# Reshaping a nanobody against a Microbacteriaceae AMP-binding enzyme

The target, an AMP-binding enzyme from Microbacteriaceae or possibly one domain of it: MGGELVAPVEVELVLSGGPGVSQAFVAGIPDDRYGEVGWAWIVANEDAVIDERELLAHARTHLAPFKVPRGITVLTAEELPMTTTGKIQKYLLVQRITG

The starting binder, a nanobody: QVQLVESGGGLVQAGGSLRLSCAASGNIGSINLTGWYRQTPGSQRELVATIFNYNGSYAGNTNYVDSVKGRFTISGDNAKNTVYLQMSSLKPEDTAVYYCNLLTRYEDGSKADTYWGQGTQVTVSS

The two are predicted to dock like this:
């Protein structure tokens, strides 16, 4: 899955350049039509408000349409599921969407 | 701080070819998305092509807008910090100012920085 690994990092790079974004995490979620689509979890800069429409428009200026996430969820940094070594546990983020 | 310098534009007859260069200098991160954009007067900038670099590897991760597929090729030279756009089978509709954009960062989760070049004119005559 080298292509999928590279694809999340590319999309995360683009989103992290968006207005008000501190961190961006991207993973696939199940989709009945395509099997899997991208979803983004965003942590805002202090005192910033994330406008989903503007952030997705920013993504569209840098990414091919199929790479643009289906949707965005805004979280606080404290809501990020991390291991004790500081590694993001993306499957827990995905599980919140699917479960 | 990063500086981008585009070159290679000019006047060319329809059916001709040009190669644009985007040379980057300064403090460039290890995760980069370089893109070529074009703009005509009175319009928004249009994405043309992108190439993704992950830790010094381009890995063939390129994208093109439909109107240039099969005619334009984007590539990179890590040693020169330069990205190229090879344009072939040029049409009058390709006439525009072409801009290079770099989105760059060092590590996952960090905020990316965005840089634009000053642009290079491409004019395709019939």
């Amino acid at each position: 899955m080298g292509g999928e690994l590279v694809a999340p990092v590319e999309v995360e790079l683009v989103l992290s350049g968006g207005p008000g974004v501190s961190q961006a995490f991207v993973a696939g979620i199940p989709d009945d039509r395509y099997g899997e689509v991208g979803w983004a979890w965003i942590v805002a800069n202090e005192d910033a408000v994330i406008d989903e429409r503007e952030l997705l428009a920013h993504a569209r200026t840098h990414l091919a349409p199929f790479k643009v996430p289906r949707g965005i969820t805004v979280l606080t940094a404290e809501e990020l599921p991390m291991t004790t070594t500081g590694k993001i546990q993306k499957y827990l983020l995905v599980q919140r969407i699917t479960g | 701080q990063v500086q981008l310098v585009e070159s290679g534009g000019g006047l060319v007859q329809a059916g001709g070819s040009l190669r644009l260069s985007c040379a980057a200098s300064g403090n460039i991160g290890s995760i980069n998305l370089t893109g070529w954009y074009r703009q005509t007067p009175g319009s928004q900038r249009e994405l043309v092509a992108t190439i993704f670099n992950y830790n010094g590897s381009y890995a063939g991760n390129t994208n093109y807008v439909d109107s240039v597929k099969g005619r334009f090729t984007i590539s990179g030279d890590n040693a020169k910090n330069t990205v190229y756009l090879q344009m072939s089978s040029l049409k009058p509709e390709d006439t525009a100012v072409y801009y290079c954009n770099l989105l760059t960062r060092y590590e996952d989760g960090s905020k990316a920085d965005t840089y634009w070049g000053q642009g290079t004119q491409v004019t395709v005559s019939s």

The site centers on a target helix that displays hydrophobic V9, L13 and V14 alongside acidic E10 and E12. Nearby lie a strand carrying Q23, A24 and F25, and the end of another helix with T61 and H62. The nanobody, numbered sequentially along its chain, meets the site with all three binding loops (CDR1, CDR2 and CDR3) and part of its framework.

All structures and effects here come from a prediction model, so real binding may differ. Each mutant is made from the running best and compared with it.

## L33V

The binder's L33, in CDR1, rests against target E10 and H62. What does a shorter side chain do here?

L33V is predicted to weaken binding. The model finds no reliable placement for the mutant, perhaps because valine lacks leucine's reach. The starting design remains the running best.

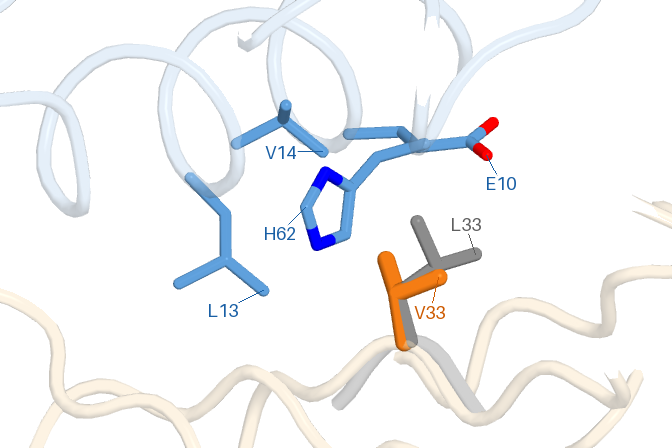
L33V beside target E10, L13, V14 and H62, with the old side chain gray, the new one orange and target residues blue. The close-ups each come from a single predicted structure, whose polar contacts are dashed; the discussion ignores those that don't recur across predictions.

## I31H

Also in CDR1, I31 lies against target V9 and L13. How does a polar ring compare?

The substitution is expected to enhance affinity, and this mutant becomes the running best. H31 keeps only V9, but other contacts rearrange. Binder L47 now meets target T61 and H62, and binder R105 forms a salt bridge with target E12. The binder gives up contacts from L33 to E10, Y37 to the T61 backbone and F52 to V6. The benefit may come from this reseating more than from histidine's own packing.

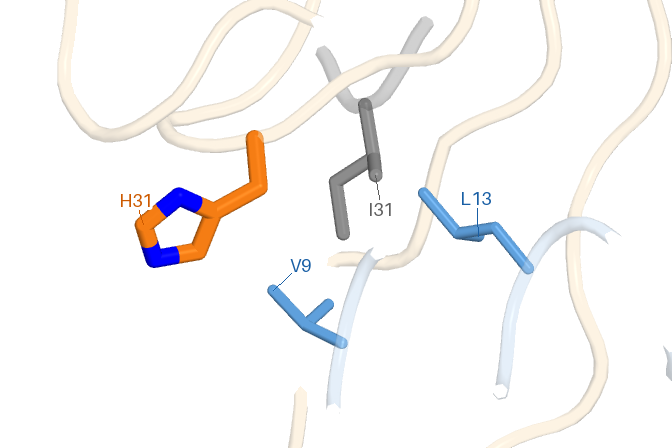
I31H with target V9 and L13.

## N32R, F52Q, L103A and T104I

The binder's F52 in CDR2 covers target V9 and E10, L103 in CDR3 leans on L13, and N32 and T104 graze L13. What follows from replacing all four?

Predicted binding is much weaker, with no dependable pose. Glutamine and alanine probably strip hydrophobic cover from the helix, though no single substitution can be blamed.

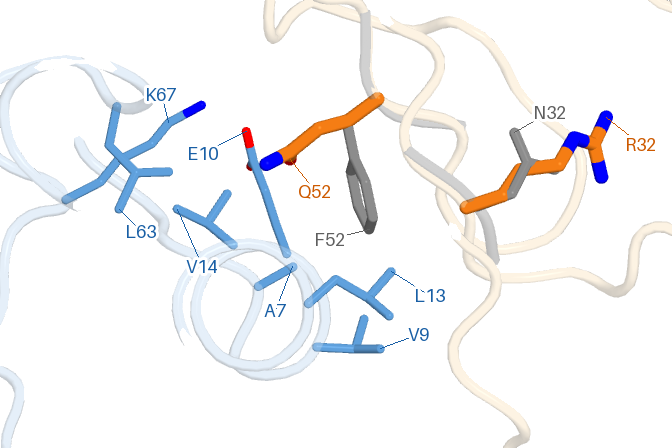
F52Q and N32R laid onto the earlier design's pose, near target V9, E10, L13 and V14.

## F52E, R105Y, G109S and A112G

Besides F52 on target V9 and E10, this mutant alters three CDR3 residues. R105 pairs with E12 and touches L13, G109 hydrogen-bonds to Q23 through its backbone, and A112 brushes L13 and S16. How does it fare?

The calculation strongly disfavors it and settles on no pose. Plausibly, charge matters: glutamate would put acid beside E10, while tyrosine cannot form a salt bridge with E12.

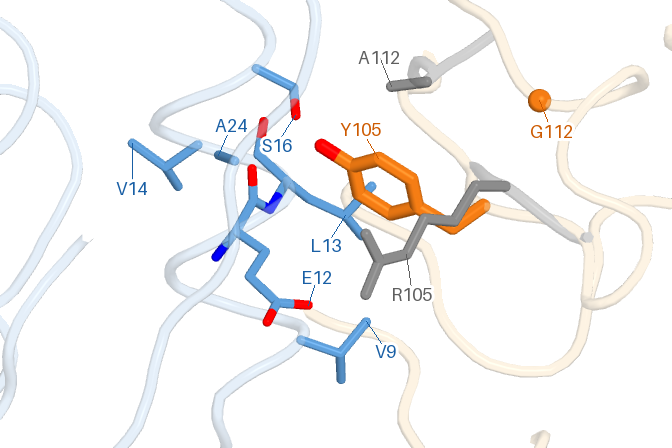
R105Y and A112G laid onto the earlier design's pose, near target E12, L13, S16 and A24.

## H31I, Y54E, D108S and T114D

Binder H31 touches target V9, and Y54 in CDR2 covers A7 and V9. D108 and T114 have no steady partner. What happens when isoleucine returns along with three other substitutions?

This mutant is predicted to bind worse. I31 still meets V9 and D114 skims H62, but E54 and S108 make no lasting contact. Some starting contacts return, while the L47 packing and R105 salt bridge vanish. Both undoing the reseating and removing the tyrosine ring could contribute.

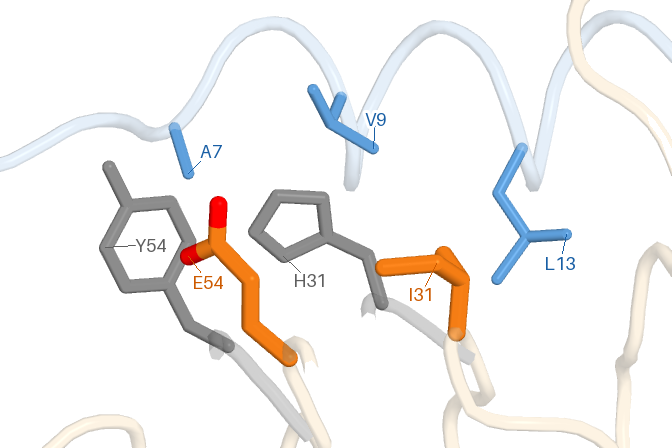
H31I and Y54E with target A7, V9 and L13.

## L103I and S110T

In CDR3, L103 sits on target L13, while S110 has no steady contact. What comes of putting a beta-branched side chain at each position?

The pair is predicted to strengthen binding, and both substitutions join the running best. I103 stays on L13, T110 hydrogen-bonds to Q23, and binder R105 adds a hydrogen bond to the backbone of target A24. Branching near the backbone restricts motion and may steady CDR3 against the strand, but the two effects cannot be separated.

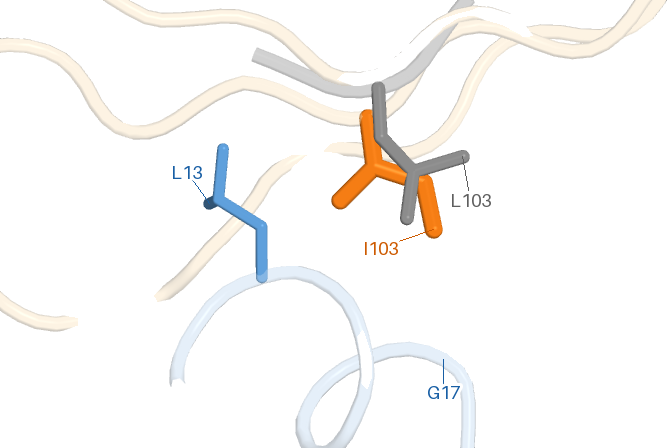
L103I with target L13 and G17.

## L33F and Y54N

Binder L33 now nestles against target L13 and V14, and Y54 still covers A7 and V9. What if one position gains a ring and the other loses one?

Affinity is expected to fall sharply, and no convincing complex emerges. Phenylalanine may crowd the helix, and small, polar asparagine would cover V9 poorly.

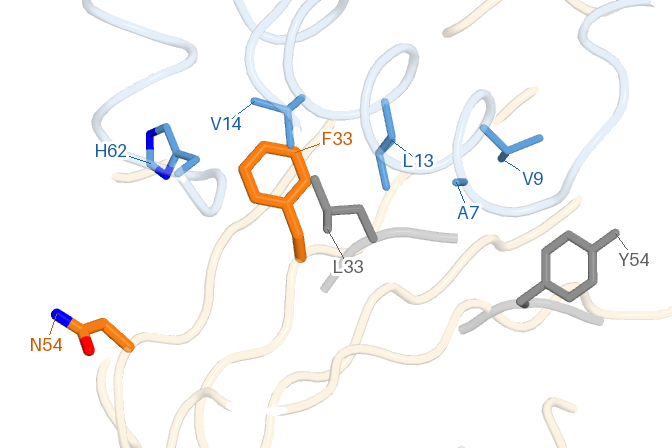
L33F and Y54N with target A7, V9, L13 and V14.

## L33F, Y54L, I103L and R105Y

Binder L33, Y54 and I103 together cover target A7, V9, L13 and V14, while R105 holds E12 and the A24 backbone. How does a set of uncharged, largely hydrophobic replacements compare?

It is predicted to bind far worse, and its placement is uncertain. Hydrophobicity alone seems insufficient when shapes change and the salt bridge is removed.

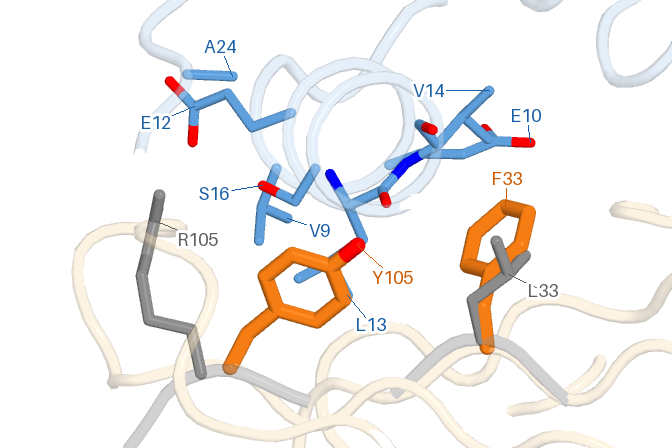
R105Y and L33F laid onto the earlier design's pose, near target E12, L13, V14 and A24.

## R105I

Here only binder R105, the partner of target E12 and A24, changes. What does isoleucine do in its place?

This one substitution is expected to reduce affinity greatly, leaving no trustworthy pose. Isoleucine offers neither a positive charge nor side-chain hydrogen bonds, which suggests that arginine's polar tip anchors CDR3. The outcomes with tyrosine fit that reading.

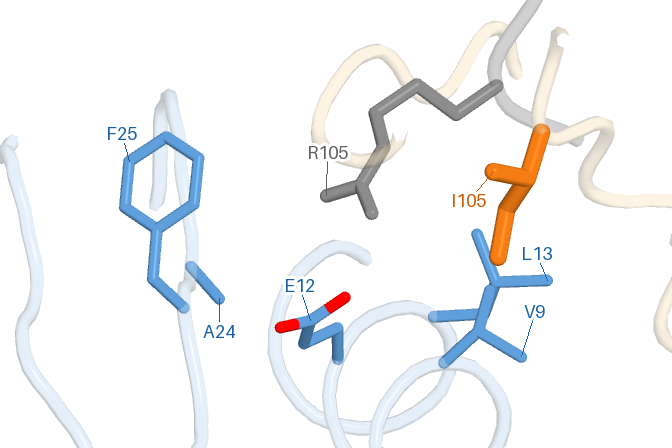
R105I laid onto the earlier design's pose, near target E12, L13, A24 and F25.

## T50V and F52S

In CDR2, T50 just reaches target H62, and F52 lies over V9 and E10. What is the effect of moving to valine and serine?

Predicted binding is far weaker, and the model cannot place the binder with confidence. Valine is close to threonine in size, so losing the phenyl ring is the likelier cause.

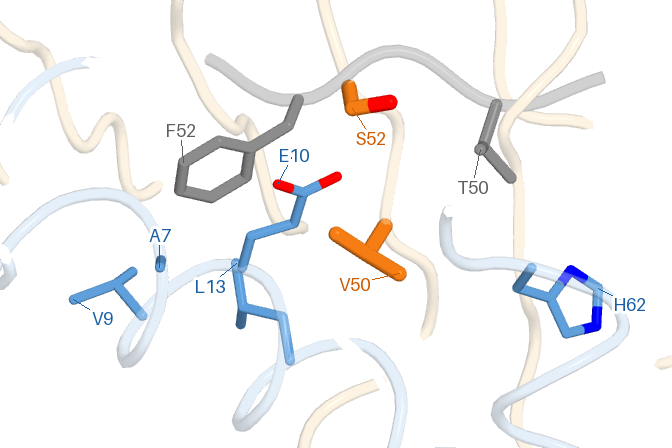
F52S and T50V with target V9, E10, L13 and H62.

## F52Y and R105I

Binder F52, on target V9 and E10, gains a hydroxyl, while R105, on E12 and A24, becomes isoleucine. Where does that leave the design?

The pair is heavily disfavored by the calculation, with no settled pose. R105I does as much alone, so we learn little about tyrosine at 52.

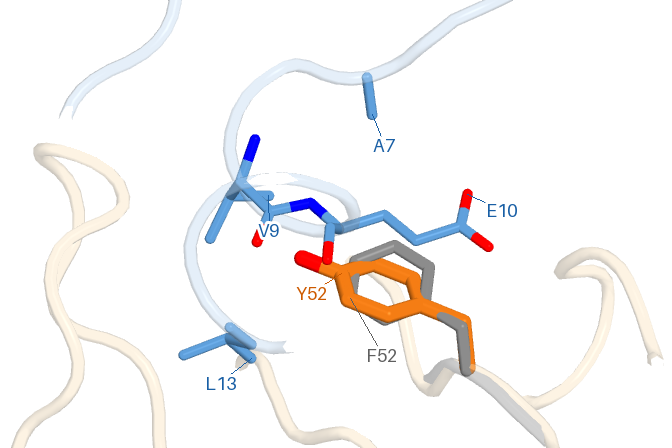
F52Y laid onto the earlier design's pose, near target A7, V9, E10 and L13.

## L33S, F52L, Y54F and K111R

Binder L33 touches target L13 and V14, F52 and Y54 flank V9, and K111 rests against Q23. How do three fairly conservative substitutions and a serine add up?

They are predicted to weaken binding severely, and no clear pose results. Serine would leave L13 and V14 less covered, though the subtler changes may also cost something.

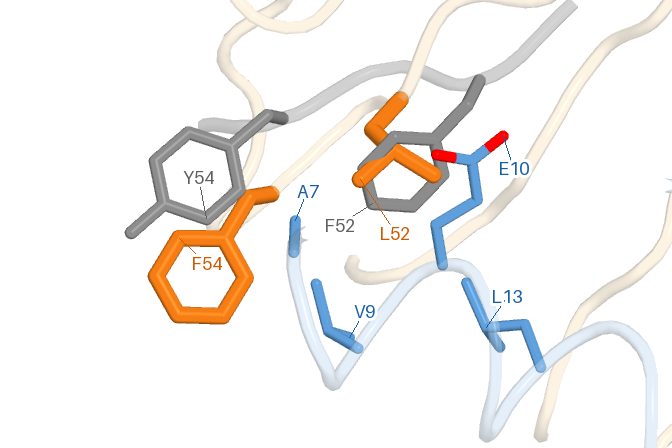
F52L and Y54F with target A7, V9, E10 and L13.

## L33F, Y54M, I103L and R105I

Again binder L33, Y54 and I103 change over the hydrophobic helix face, as does R105 at E12 and A24. What happens with flexible methionine at 54?

The mutant is predicted to bind much worse and has no reliable placement. R105I could account for that by itself, so methionine cannot be judged.

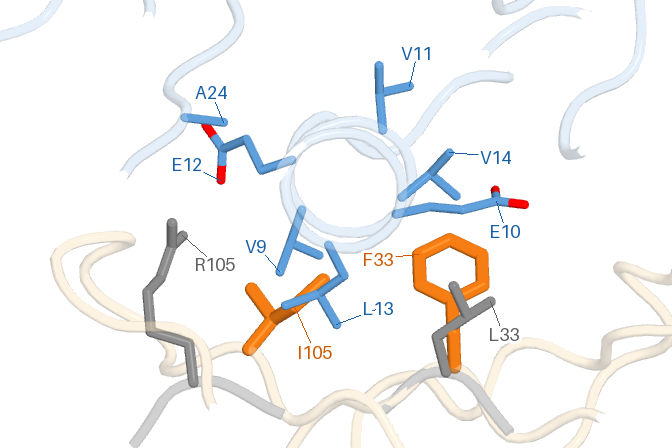
R105I and L33F laid onto the earlier design's pose, near target E12, L13, V14 and A24.

## N32S, L33R, F52W and K111I

Binder N32 grazes target L13, L33 meets L13 and V14, F52 meets V9 and E10, and K111 meets Q23. What does this mix of sizes and charges bring?

A steep loss of affinity is expected, and the pose is again unresolved. Arginine would press a charge onto a hydrophobic patch, and tryptophan may be too bulky.

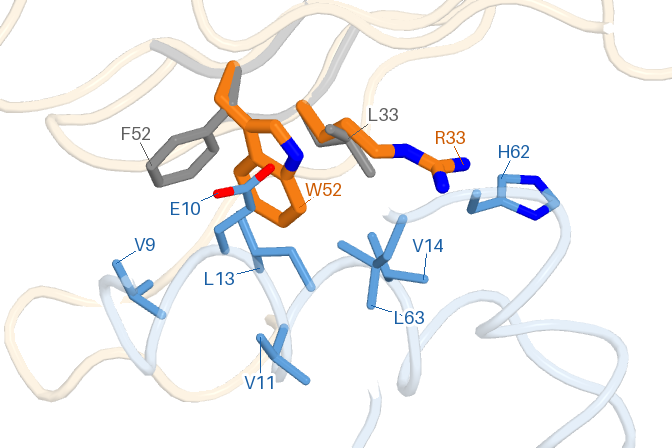
F52W and L33R laid onto the earlier design's pose, near target V9, E10, L13 and V14.

## S57N, E107P, G109R and T114I

In the running best, neither S57 in CDR2 nor E107, G109 or T114 in CDR3 touches the target steadily. What does changing them do?

The calculation favors this mutant, and all four substitutions are carried forward. I114 lightly touches target S16 and G17, and the others still have no steady partner, so contacts explain little. Proline may stiffen CDR3, and a more positive loop may suit the acidic helix.

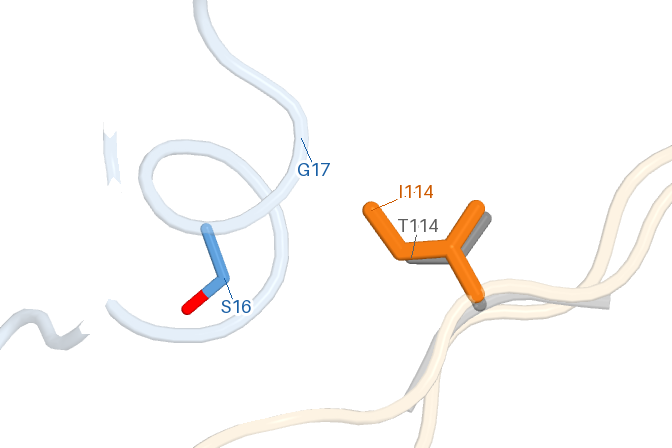
T114I with target S16 and G17.

## Y54L and I114S

Binder Y54 covers target A7 and V9, while I114 skims S16 and G17. How do smaller side chains compare?

Predicted binding is much weaker. L54 only grazes V9, S114 loses contact, and the nanobody shifts. Binder L33 slides from L13 and V14 to E10, and L47 leaves H62, although Y37 regains the T61 backbone and N63 meets A64. The tyrosine may help hold the binder in register, but I114S could share the blame.

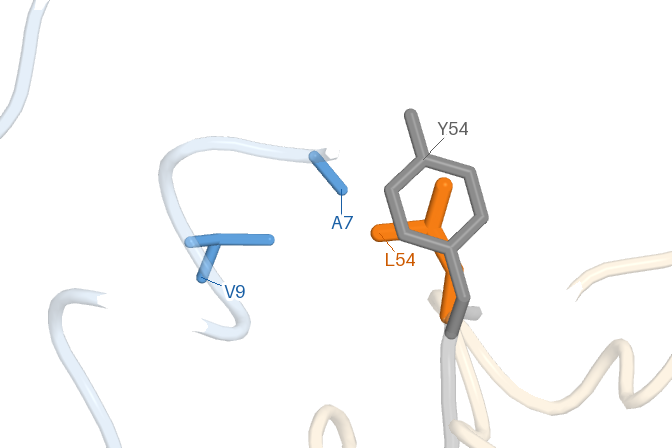
Y54L with target A7 and V9.

## What the target wants

The best design overall carries I31H, S57N, L103I, E107P, G109R, S110T and T114I. It has a confidently modelled interface and is predicted to bind far better than the start.

Its sequence: QVQLVESGGGLVQAGGSLRLSCAASGNIGSHNLTGWYRQTPGSQRELVATIFNYNGNYAGNTNYVDSVKGRFTISGDNAKNTVYLQMSSLKPEDTAVYYCNLITRYPDRTKADIYWGQGTQVTVSS

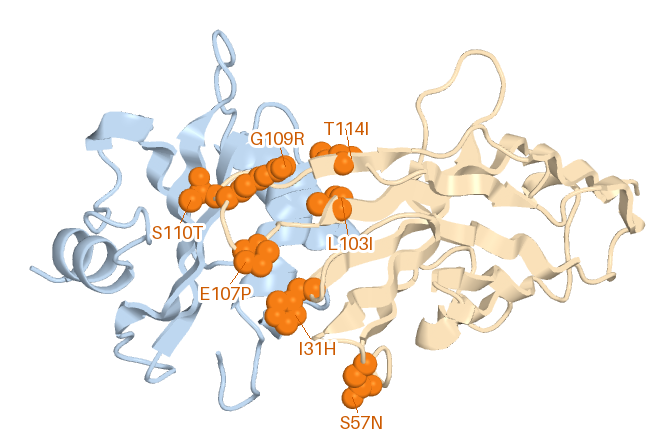
The final complex, with the target pale blue, the binder pale orange and side chains that differ from the start as orange spheres.

The predictions favor closely fitted hydrophobic cover for the target helix, with binder L33 and I103 on L13, and F52 and Y54 around V9, where histidine at 31 is preferred to isoleucine. They also favor polar anchors beside that patch: above all R105 for E12 and the A24 backbone, with T110 hydrogen-bonding to Q23 and resting on F25. Framework Y37, L47 and N63 hold the region around target H62, though none is varied here.

The clearest things to avoid are shortening L33 to valine and trading R105 for isoleucine, each disfavored by the calculation on its own. Every mutant that replaces F52 or Y54 is also predicted to bind worse, although always with other changes present. The predictions leave more room at peripheral loop positions such as 57, 107 and 109.